The binder covers a patch of strands and connecting loops on a DUF7661 domain-containing protein from Gammaproteobacteria. It is an 83-residue minibinder made of helices and strands.

Target sequence: MKFDIYGRKILEVVRSNGEWLALYPGSGGTKRKAEDIVIPEHLSEDELEEYIADVFHEWATPERSEVRRV

Starting binder: DPKFEELFKVLLEVLGGDVDAAKEVLRAAVFSETDQVFSVYDDKLLTFKKDGDNLNLEITDTKTGTQLKFINVPIAAILKELQ

Structure prediction before any mutation:
């Protein structure tokens, strides 16, 4: 799953070892762990978009007002 | 090195046989500034972790979150083969 966060960054979220792992693009076709969010393990897939929107709400502008699954 | 050959075979299977992509991913993992890097391909998460003189590859099914495979390889062996 990938989320476009207010047009500012793309966050990829995957399920791993009973937890949610959040990733940003890295180098050489690799990705790095996102250090600016921790996603509670009990959240369902359906709850991820709203949680991400809340964590990064300060990134929103009138022109870029959404977190979208891409 | 038999551990390197196992790692590379598994990596190729995940990457659809793309030798150049597999080599690039391994170089990125070995020379990364951080201890851990990741790759996501289809429904698999590849976690590369540097642990002392070794590189660990963990493969996880992203639908279930379960570990499919774990391989530990000396970094020196990786560097020798990537020359």
């Amino acid at each position: 799953m990938k989320f476009d966060i207010y047009g500012r960054k793309i966050l990829e979220v995957v399920r791993s070892n009973g937890e949610w792992l959040a990733l940003y693009p890295g180098s050489g076709g690799t990705k790095r762990k996102a250090e600016d969010i921790v996603i509670p393990e009990h959240l369902s897939e359906d709850e991820l978009e709203e949680y991400i929107a809340d964590v990064f709400h300060e990134w929103a502008t009138p022109e870029r007002s959404e977190v979208r699954r891409v | 090195d038999p551990k390197f050959e196992e790692l590379f075979k598994v990596l190729l299977e995940v990457l659809g046989g793309d030798v150049d992509a597999a080599k690039e991913v391994l170089r990125a993992a070995v020379f990364s500034e951080t201890d851990q890097v990741f790759s996501v391909y289809d429904d698999k998460l590849l976690t590369f972790k540097k642990d002392g003189d070794n590189l660990n590859l963990e493969i996880t099914d992203t639908k279930t979150g379960t570990q499919l495979k774990f391989i530990n390889v000396p970094i020196a062996a990786i560097l020798k083969e990537l020359q």

The covered surface includes the target's nonpolar Val14, Leu21 and Leu23, a loop at Asn17 and Gly18, and a stretch from Gly28 to Lys33. Every structure here is computed, as is every verdict on whether binding rises, falls or holds; nothing is measured. Each mutant edits the incumbent, the best binder so far, and is compared with it.

Problem: What follows from changing phenylalanine 38 to tyrosine and threonine 62 to leucine?

Solution: The predicted effect is positive, and both edits are kept. On the binder's first strand, Tyr38 retains packing against target Leu21, Leu23 and Lys33 and a backbone hydrogen bond to Lys31, though packing with Lys31 and Arg32 lapses. The binder's loop residue Leu62 may suit target Val14 better than polar threonine does. Several other contacts disappear, so the gain is not fully explained.

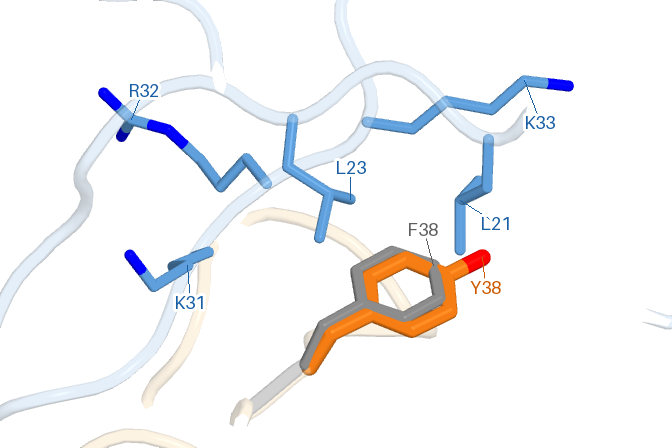
Phenylalanine 38 to tyrosine beside target Leu21, Leu23 and Lys31 to Lys33, with the old side chain gray, the new orange and target residues blue. Only one of the repeated predictions is pictured each time, with dashes for its possible hydrogen bonds; the text follows the consensus of the predictions, so the two can differ.

Problem: How does the binder fare with glutamate 24 to serine and glycine 65 to aspartate?

Solution: This pair has a positive predicted effect and joins the incumbent. Ser24, in the binder's second helix, replaces packing against target Gly28 with a hydrogen bond to its backbone. Asp65, on the fourth strand, packs against target Ser16 and hydrogen-bonds to the backbone of Asn17 and Gly18, where glycine only grazes Asn17. Binder Val25 also gains target Thr30. Short polar side chains plausibly suit these exposed backbone groups.

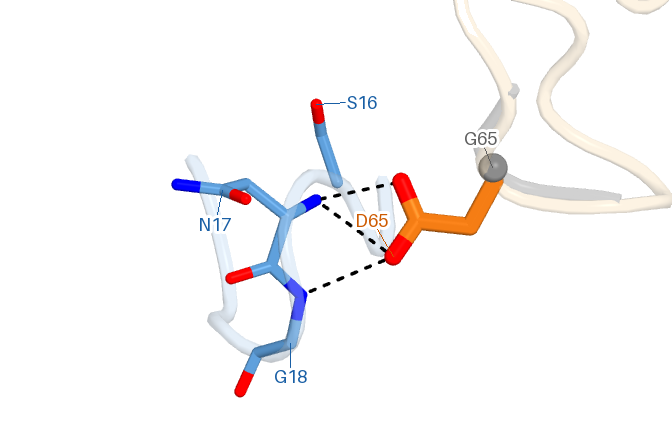
Glycine 65 to aspartate near target Ser16, Asn17 and Gly18.

Problem: What about serine 24 to glutamine with aspartate 65 to alanine?

Solution: The predicted effect is negative. Binder Gln24 only brushes target Gly28, Ala65 has no lasting contact, and Val25 leaves target Thr30. Glutamine may be too long to reproduce serine's hydrogen bond, and alanine's side chain cannot form one, but their shares of the loss are unknown.

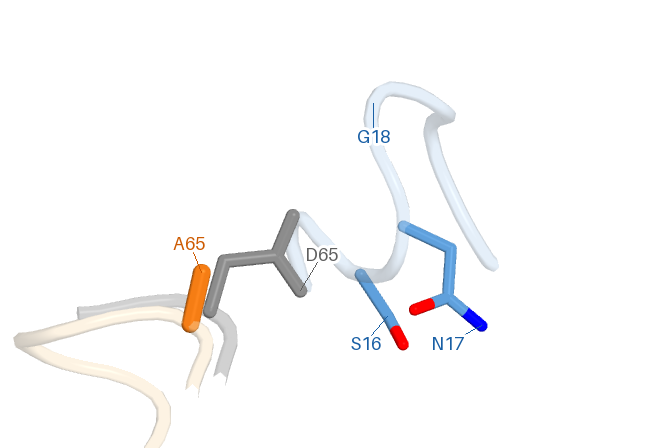
Aspartate 65 to alanine near target Ser16, Asn17 and Gly18.

Problem: Suppose we change valine 25 to isoleucine, tyrosine 38 to lysine and leucine 45 to arginine?

Solution: The effect is predicted to be negative. The binder docks differently, with Lys38 forming a salt bridge to target Glu58 and Arg45, on the second strand, hydrogen-bonding to the backbone of target Asp54. Binder Ile25 loses valine's hold on target Gly28 and Thr30. The new charges probably suit the nonpolar patch around target Leu21 poorly.

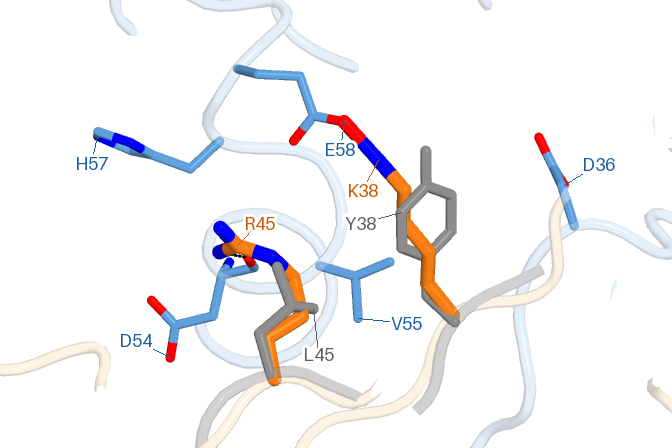
Tyrosine 38 to lysine and leucine 45 to arginine near target Asp54, Val55 and Glu58, with the old binder overlaid on the new pose.

Problem: What comes of alanine 28 to leucine, leucine 45 to phenylalanine and aspartate 65 to glutamine?

Solution: A strongly negative effect is predicted, with no reliable docking arrangement. In the incumbent, these binder positions meet target Thr30, Leu21 and the Asn17 loop, respectively. All three side chains grow, so crowding is possible, but no single edit can be blamed.

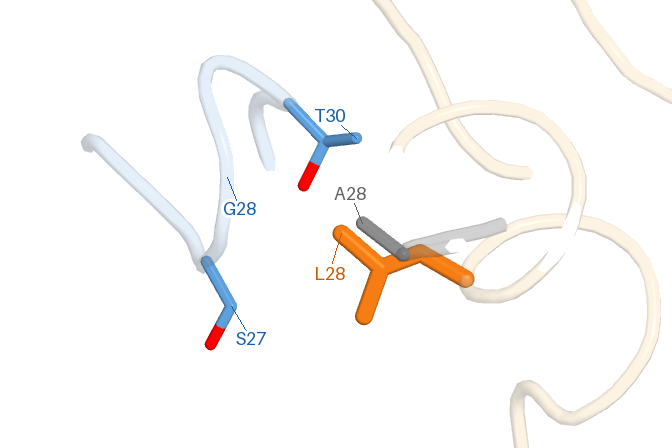
Alanine 28 to leucine near target Ser27, Gly28 and Thr30.

Problem: And if alanine 28 to leucine is paired with valine 40 to leucine?

Solution: The predicted effect is strongly negative. Binder Leu28 adds target Gly28 to its Thr30 contact, and Leu40, on the first strand, adds target Lys31 to Glu12 and Val14. Meanwhile, binder Ser24 loses its hydrogen bond, and Val25 and Val37 lose target Thr30. The extra bulk may prop the surfaces apart, gaining local contacts at the neighbors' expense.

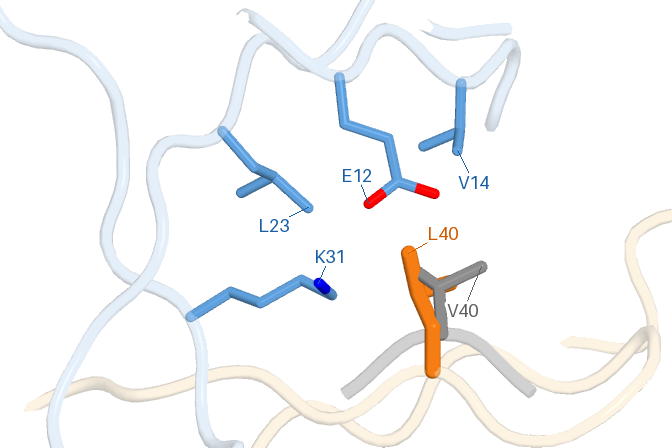
Valine 40 to leucine among target Glu12, Val14, Leu23 and Lys31.

Problem: What do tyrosine 38 to glutamate and valine 40 to glutamate do?

Solution: Their predicted effect is sharply negative, and the complex cannot be placed with confidence. Despite the target lysines nearby, these binder positions cover nonpolar Leu21, Leu23 and Val14. Burying carboxylates there is probably costly, and Glu40 could also repel target Glu12.

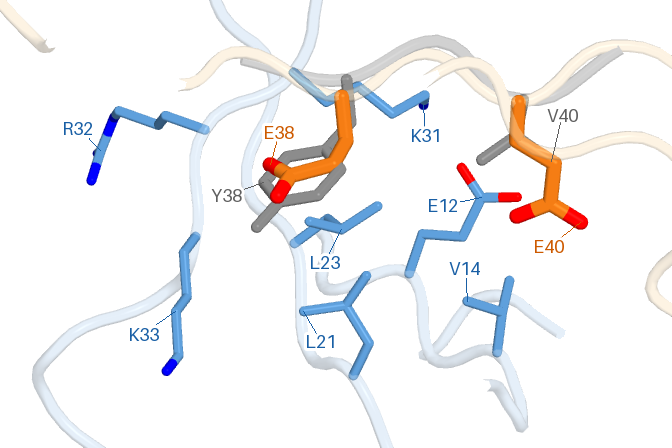
Tyrosine 38 and valine 40 to glutamate, overlaid on the earlier pose near target Glu12, Val14, Leu21 and Leu23.

Problem: How do leucine 12 to valine, glutamate 33 to aspartate and lysine 69 to glutamate play out?

Solution: Together they have a positive predicted effect, and all are carried forward. The binder's loop residue Asp33 forms a salt bridge with target Arg32, whereas the longer glutamate makes no steady contact. That bridge is a plausible cause, though positions 12 and 69, which lack stable target contacts before and after, could act indirectly.

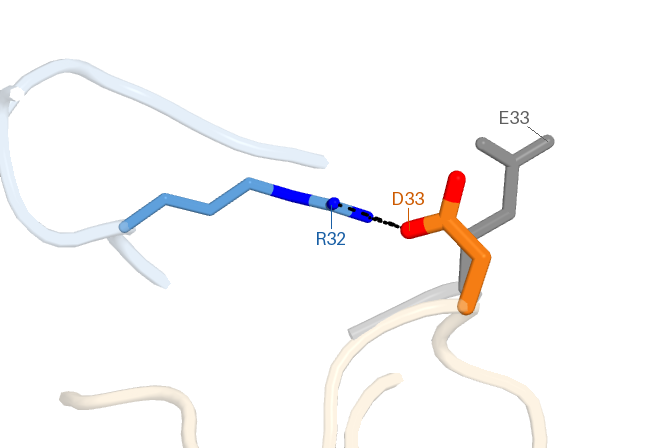
Glutamate 33 to aspartate beside target Arg32.

Problem: What is the result of leucine 45 to phenylalanine with aspartate 65 to serine?

Solution: The predicted effect comes out negative. Binder Phe45 reaches target Val14 as well as Leu21, while Ser65 gives up aspartate's contacts with the Asn17 loop. Either an awkward fit of the rigid ring or the lost hydrogen bonds could contribute.

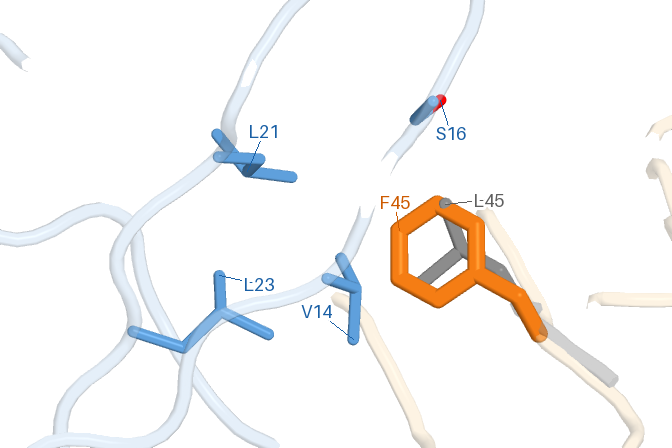
Leucine 45 to phenylalanine near target Val14, Ser16, Leu21 and Leu23.

Problem: Where do serine 39 to alanine and threonine 60 to isoleucine lead?

Solution: They yield a positive predicted effect and a new incumbent. Before and after, these binder strand positions only skim target Gly29 and Ser16, respectively, and binder Asp65 stops packing against Ser16. Both edits replace a hydroxyl-bearing side chain with a nonpolar one, but the contacts do not explain the gain.

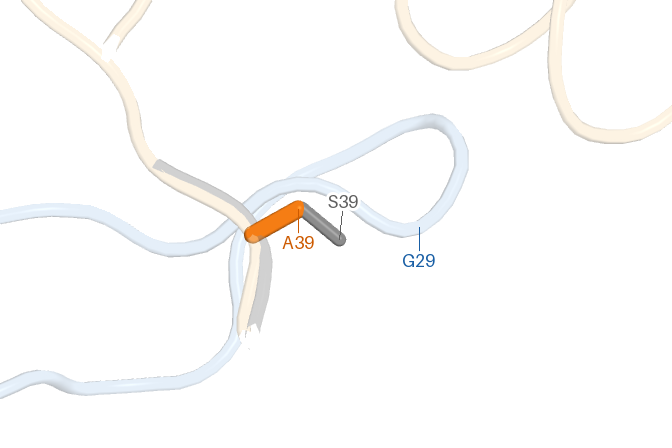
Serine 39 to alanine near target Gly29.

Problem: What happens with valine 37 to isoleucine and valine 40 to alanine?

Solution: The prediction is a large negative effect. Binder Ile37 keeps valine's contact with target Thr30, but Ala40 loses target Val14 and merely grazes Glu12 and Lys31. Binder Val25 also loses target Gly29. Alanine probably leaves a gap, although the larger isoleucine may contribute.

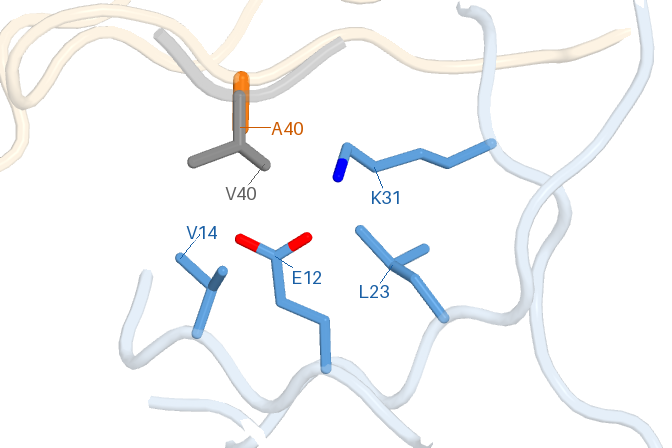
Valine 40 to alanine among target Glu12, Val14, Leu23 and Lys31.

Problem: How does the design respond to aspartate 1 to serine and glutamate 13 to arginine?

Solution: Here the predicted effect is positive, so both edits stay. Neither the binder's first residue nor position 13 in its first helix holds a target contact, before or after. The binder's net charge rises, but the contacts offer no explanation.

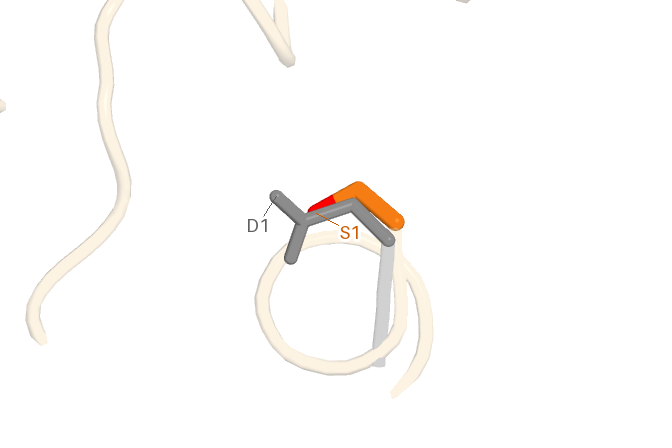
Aspartate 1 to serine, with no target residue close enough to draw.

Problem: What of tyrosine 38 to valine with leucine 45 to phenylalanine?

Solution: The effect is predicted to be strongly negative, and no dependable pose emerges. In the incumbent, binder Tyr38 spans target Leu21, Leu23 and Lys31 to Lys33, while Leu45 meets Val14 and Leu21. Valine is probably too small to replace tyrosine, and a ring at 45 does not rescue it.

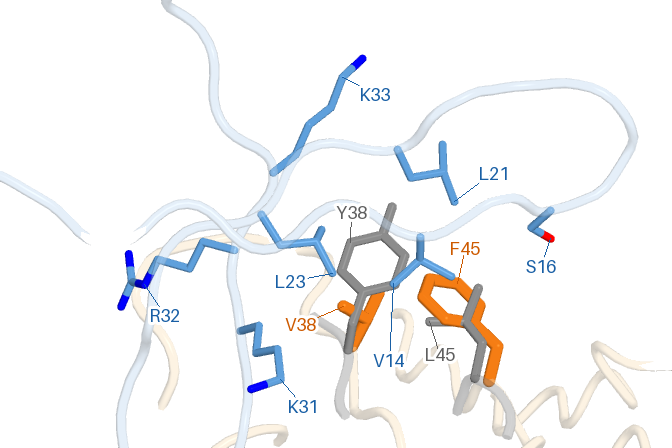
Tyrosine 38 to valine and leucine 45 to phenylalanine near target Val14, Leu21, Leu23 and Lys31 to Lys33.

Problem: What is the effect of phenylalanine 31 to leucine and aspartate 65 to glycine?

Solution: The predicted effect is about neutral, and the incumbent stays. Binder position 31, in the second helix, has no steady target contact either way. Gly65 gives up packing with target Ser16 and the hydrogen bond to Asn17. Those contacts therefore seem dispensable here, unless Leu31 compensates.

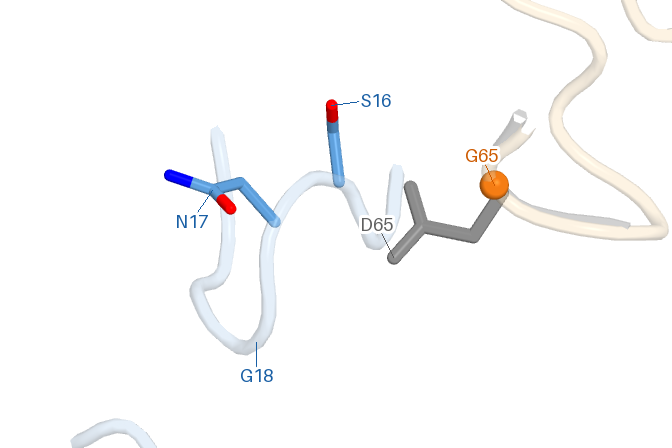
Aspartate 65 to glycine near target Ser16, Asn17 and Gly18.

Problem: Suppose we combine valine 37 to threonine, leucine 45 to glycine and leucine 62 to isoleucine?

Solution: The predicted effect is heavily negative, leaving the binder's placement uncertain. Glycine removes the side chain covering target Val14 and Leu21 and may weaken the binder's strand. Threonine adds polarity against target Thr30, and isoleucine reshapes another contact with Val14. Any of these could matter.

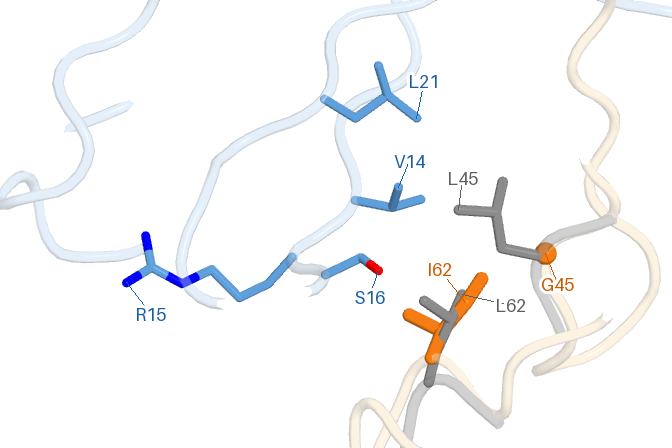
Leucine 62 to isoleucine and leucine 45 to glycine, overlaid on the earlier pose near target Val14 and Leu21.

Problem: What results from serine 32 to threonine, aspartate 33 to lysine and tyrosine 38 to arginine?

Solution: A large negative effect is predicted, with no trustworthy pose. In the incumbent, binder Ser32 hydrogen-bonds to target Arg32 and Asp33 pairs with its charge. The mutant brings two positive side chains toward the target's basic Lys31 to Lys33 stretch and removes the aromatic ring, so repulsion and lost packing are both plausible.

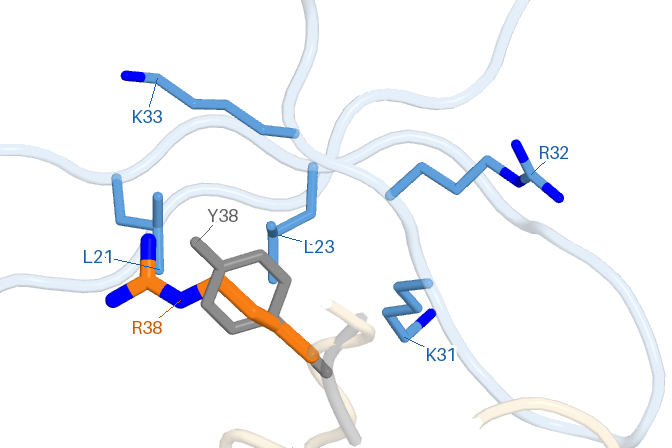
Tyrosine 38 to arginine, overlaid on the earlier pose near target Leu21, Leu23 and Lys31 to Lys33.

Problem: How do serine 32 to glycine and aspartate 65 to methionine turn out?

Solution: Their predicted effect is strongly negative. Binder Gly32 loses the hydrogen bond to target Arg32, and Met65 keeps target Ser16 but loses the bond to Asn17. Binder Val25 also loses its backbone bond to target Gly28 and its packing on Gly29. Glycine may loosen the binder's loop, though methionine's bulk could also be responsible.

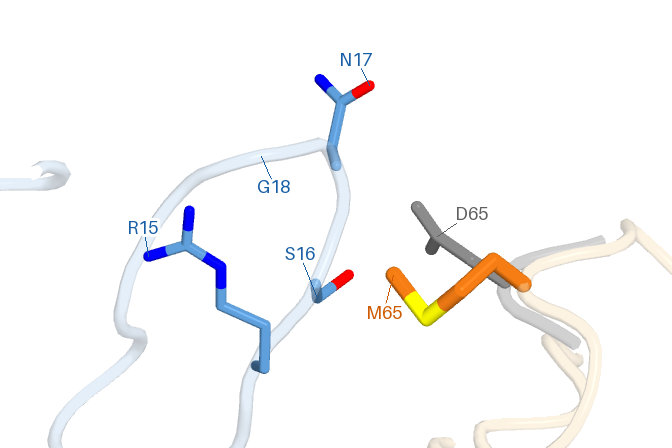
Aspartate 65 to methionine near target Arg15, Ser16, Asn17 and Gly18.

The best design overall is the twelfth mutant, which accumulates the edits of the first, second, eighth and tenth. It is predicted to be far better than the start, with a confidently modelled interface.

Final binder: SPKFEELFKVLVRVLGGDVDAAKSVLRAAVFSDTDQVYAVYDDKLLTFKKDGDNLNLEIIDLKTDTQLEFINVPIAAILKELQ

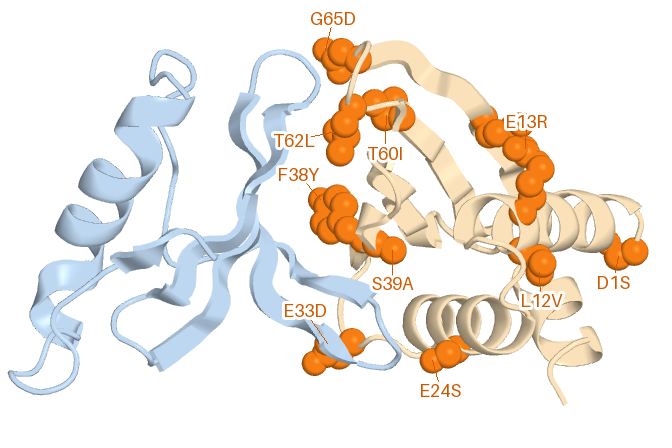
The final complex, with the target pale blue, the binder pale orange and side chains that differ from the start as orange spheres.

Because every mutant combines edits, preferences at single positions remain inferences. The predictions favor an aromatic side chain at binder position 38, with Tyr38 lying across target Leu21, Leu23 and Lys31 to Lys33 and hydrogen-bonding backbone to backbone with Lys31. Around it they favor medium-sized aliphatic residues: binder Val40, Leu45 and Leu62 over target Val14, and Val25 and Val37 against target Thr30.

At the edges they favor short polar groups: binder Ser24 for the backbone of target Gly28, and Ser32 and Asp33 for target Arg32. Binder Asp65 suits the target's Asn17 loop, though glycine appears tolerable. They argue against charges at binder positions 38, 40 and 45, shrinking those side chains, added bulk at 28, 40 or 45, and positive charge facing target Arg32.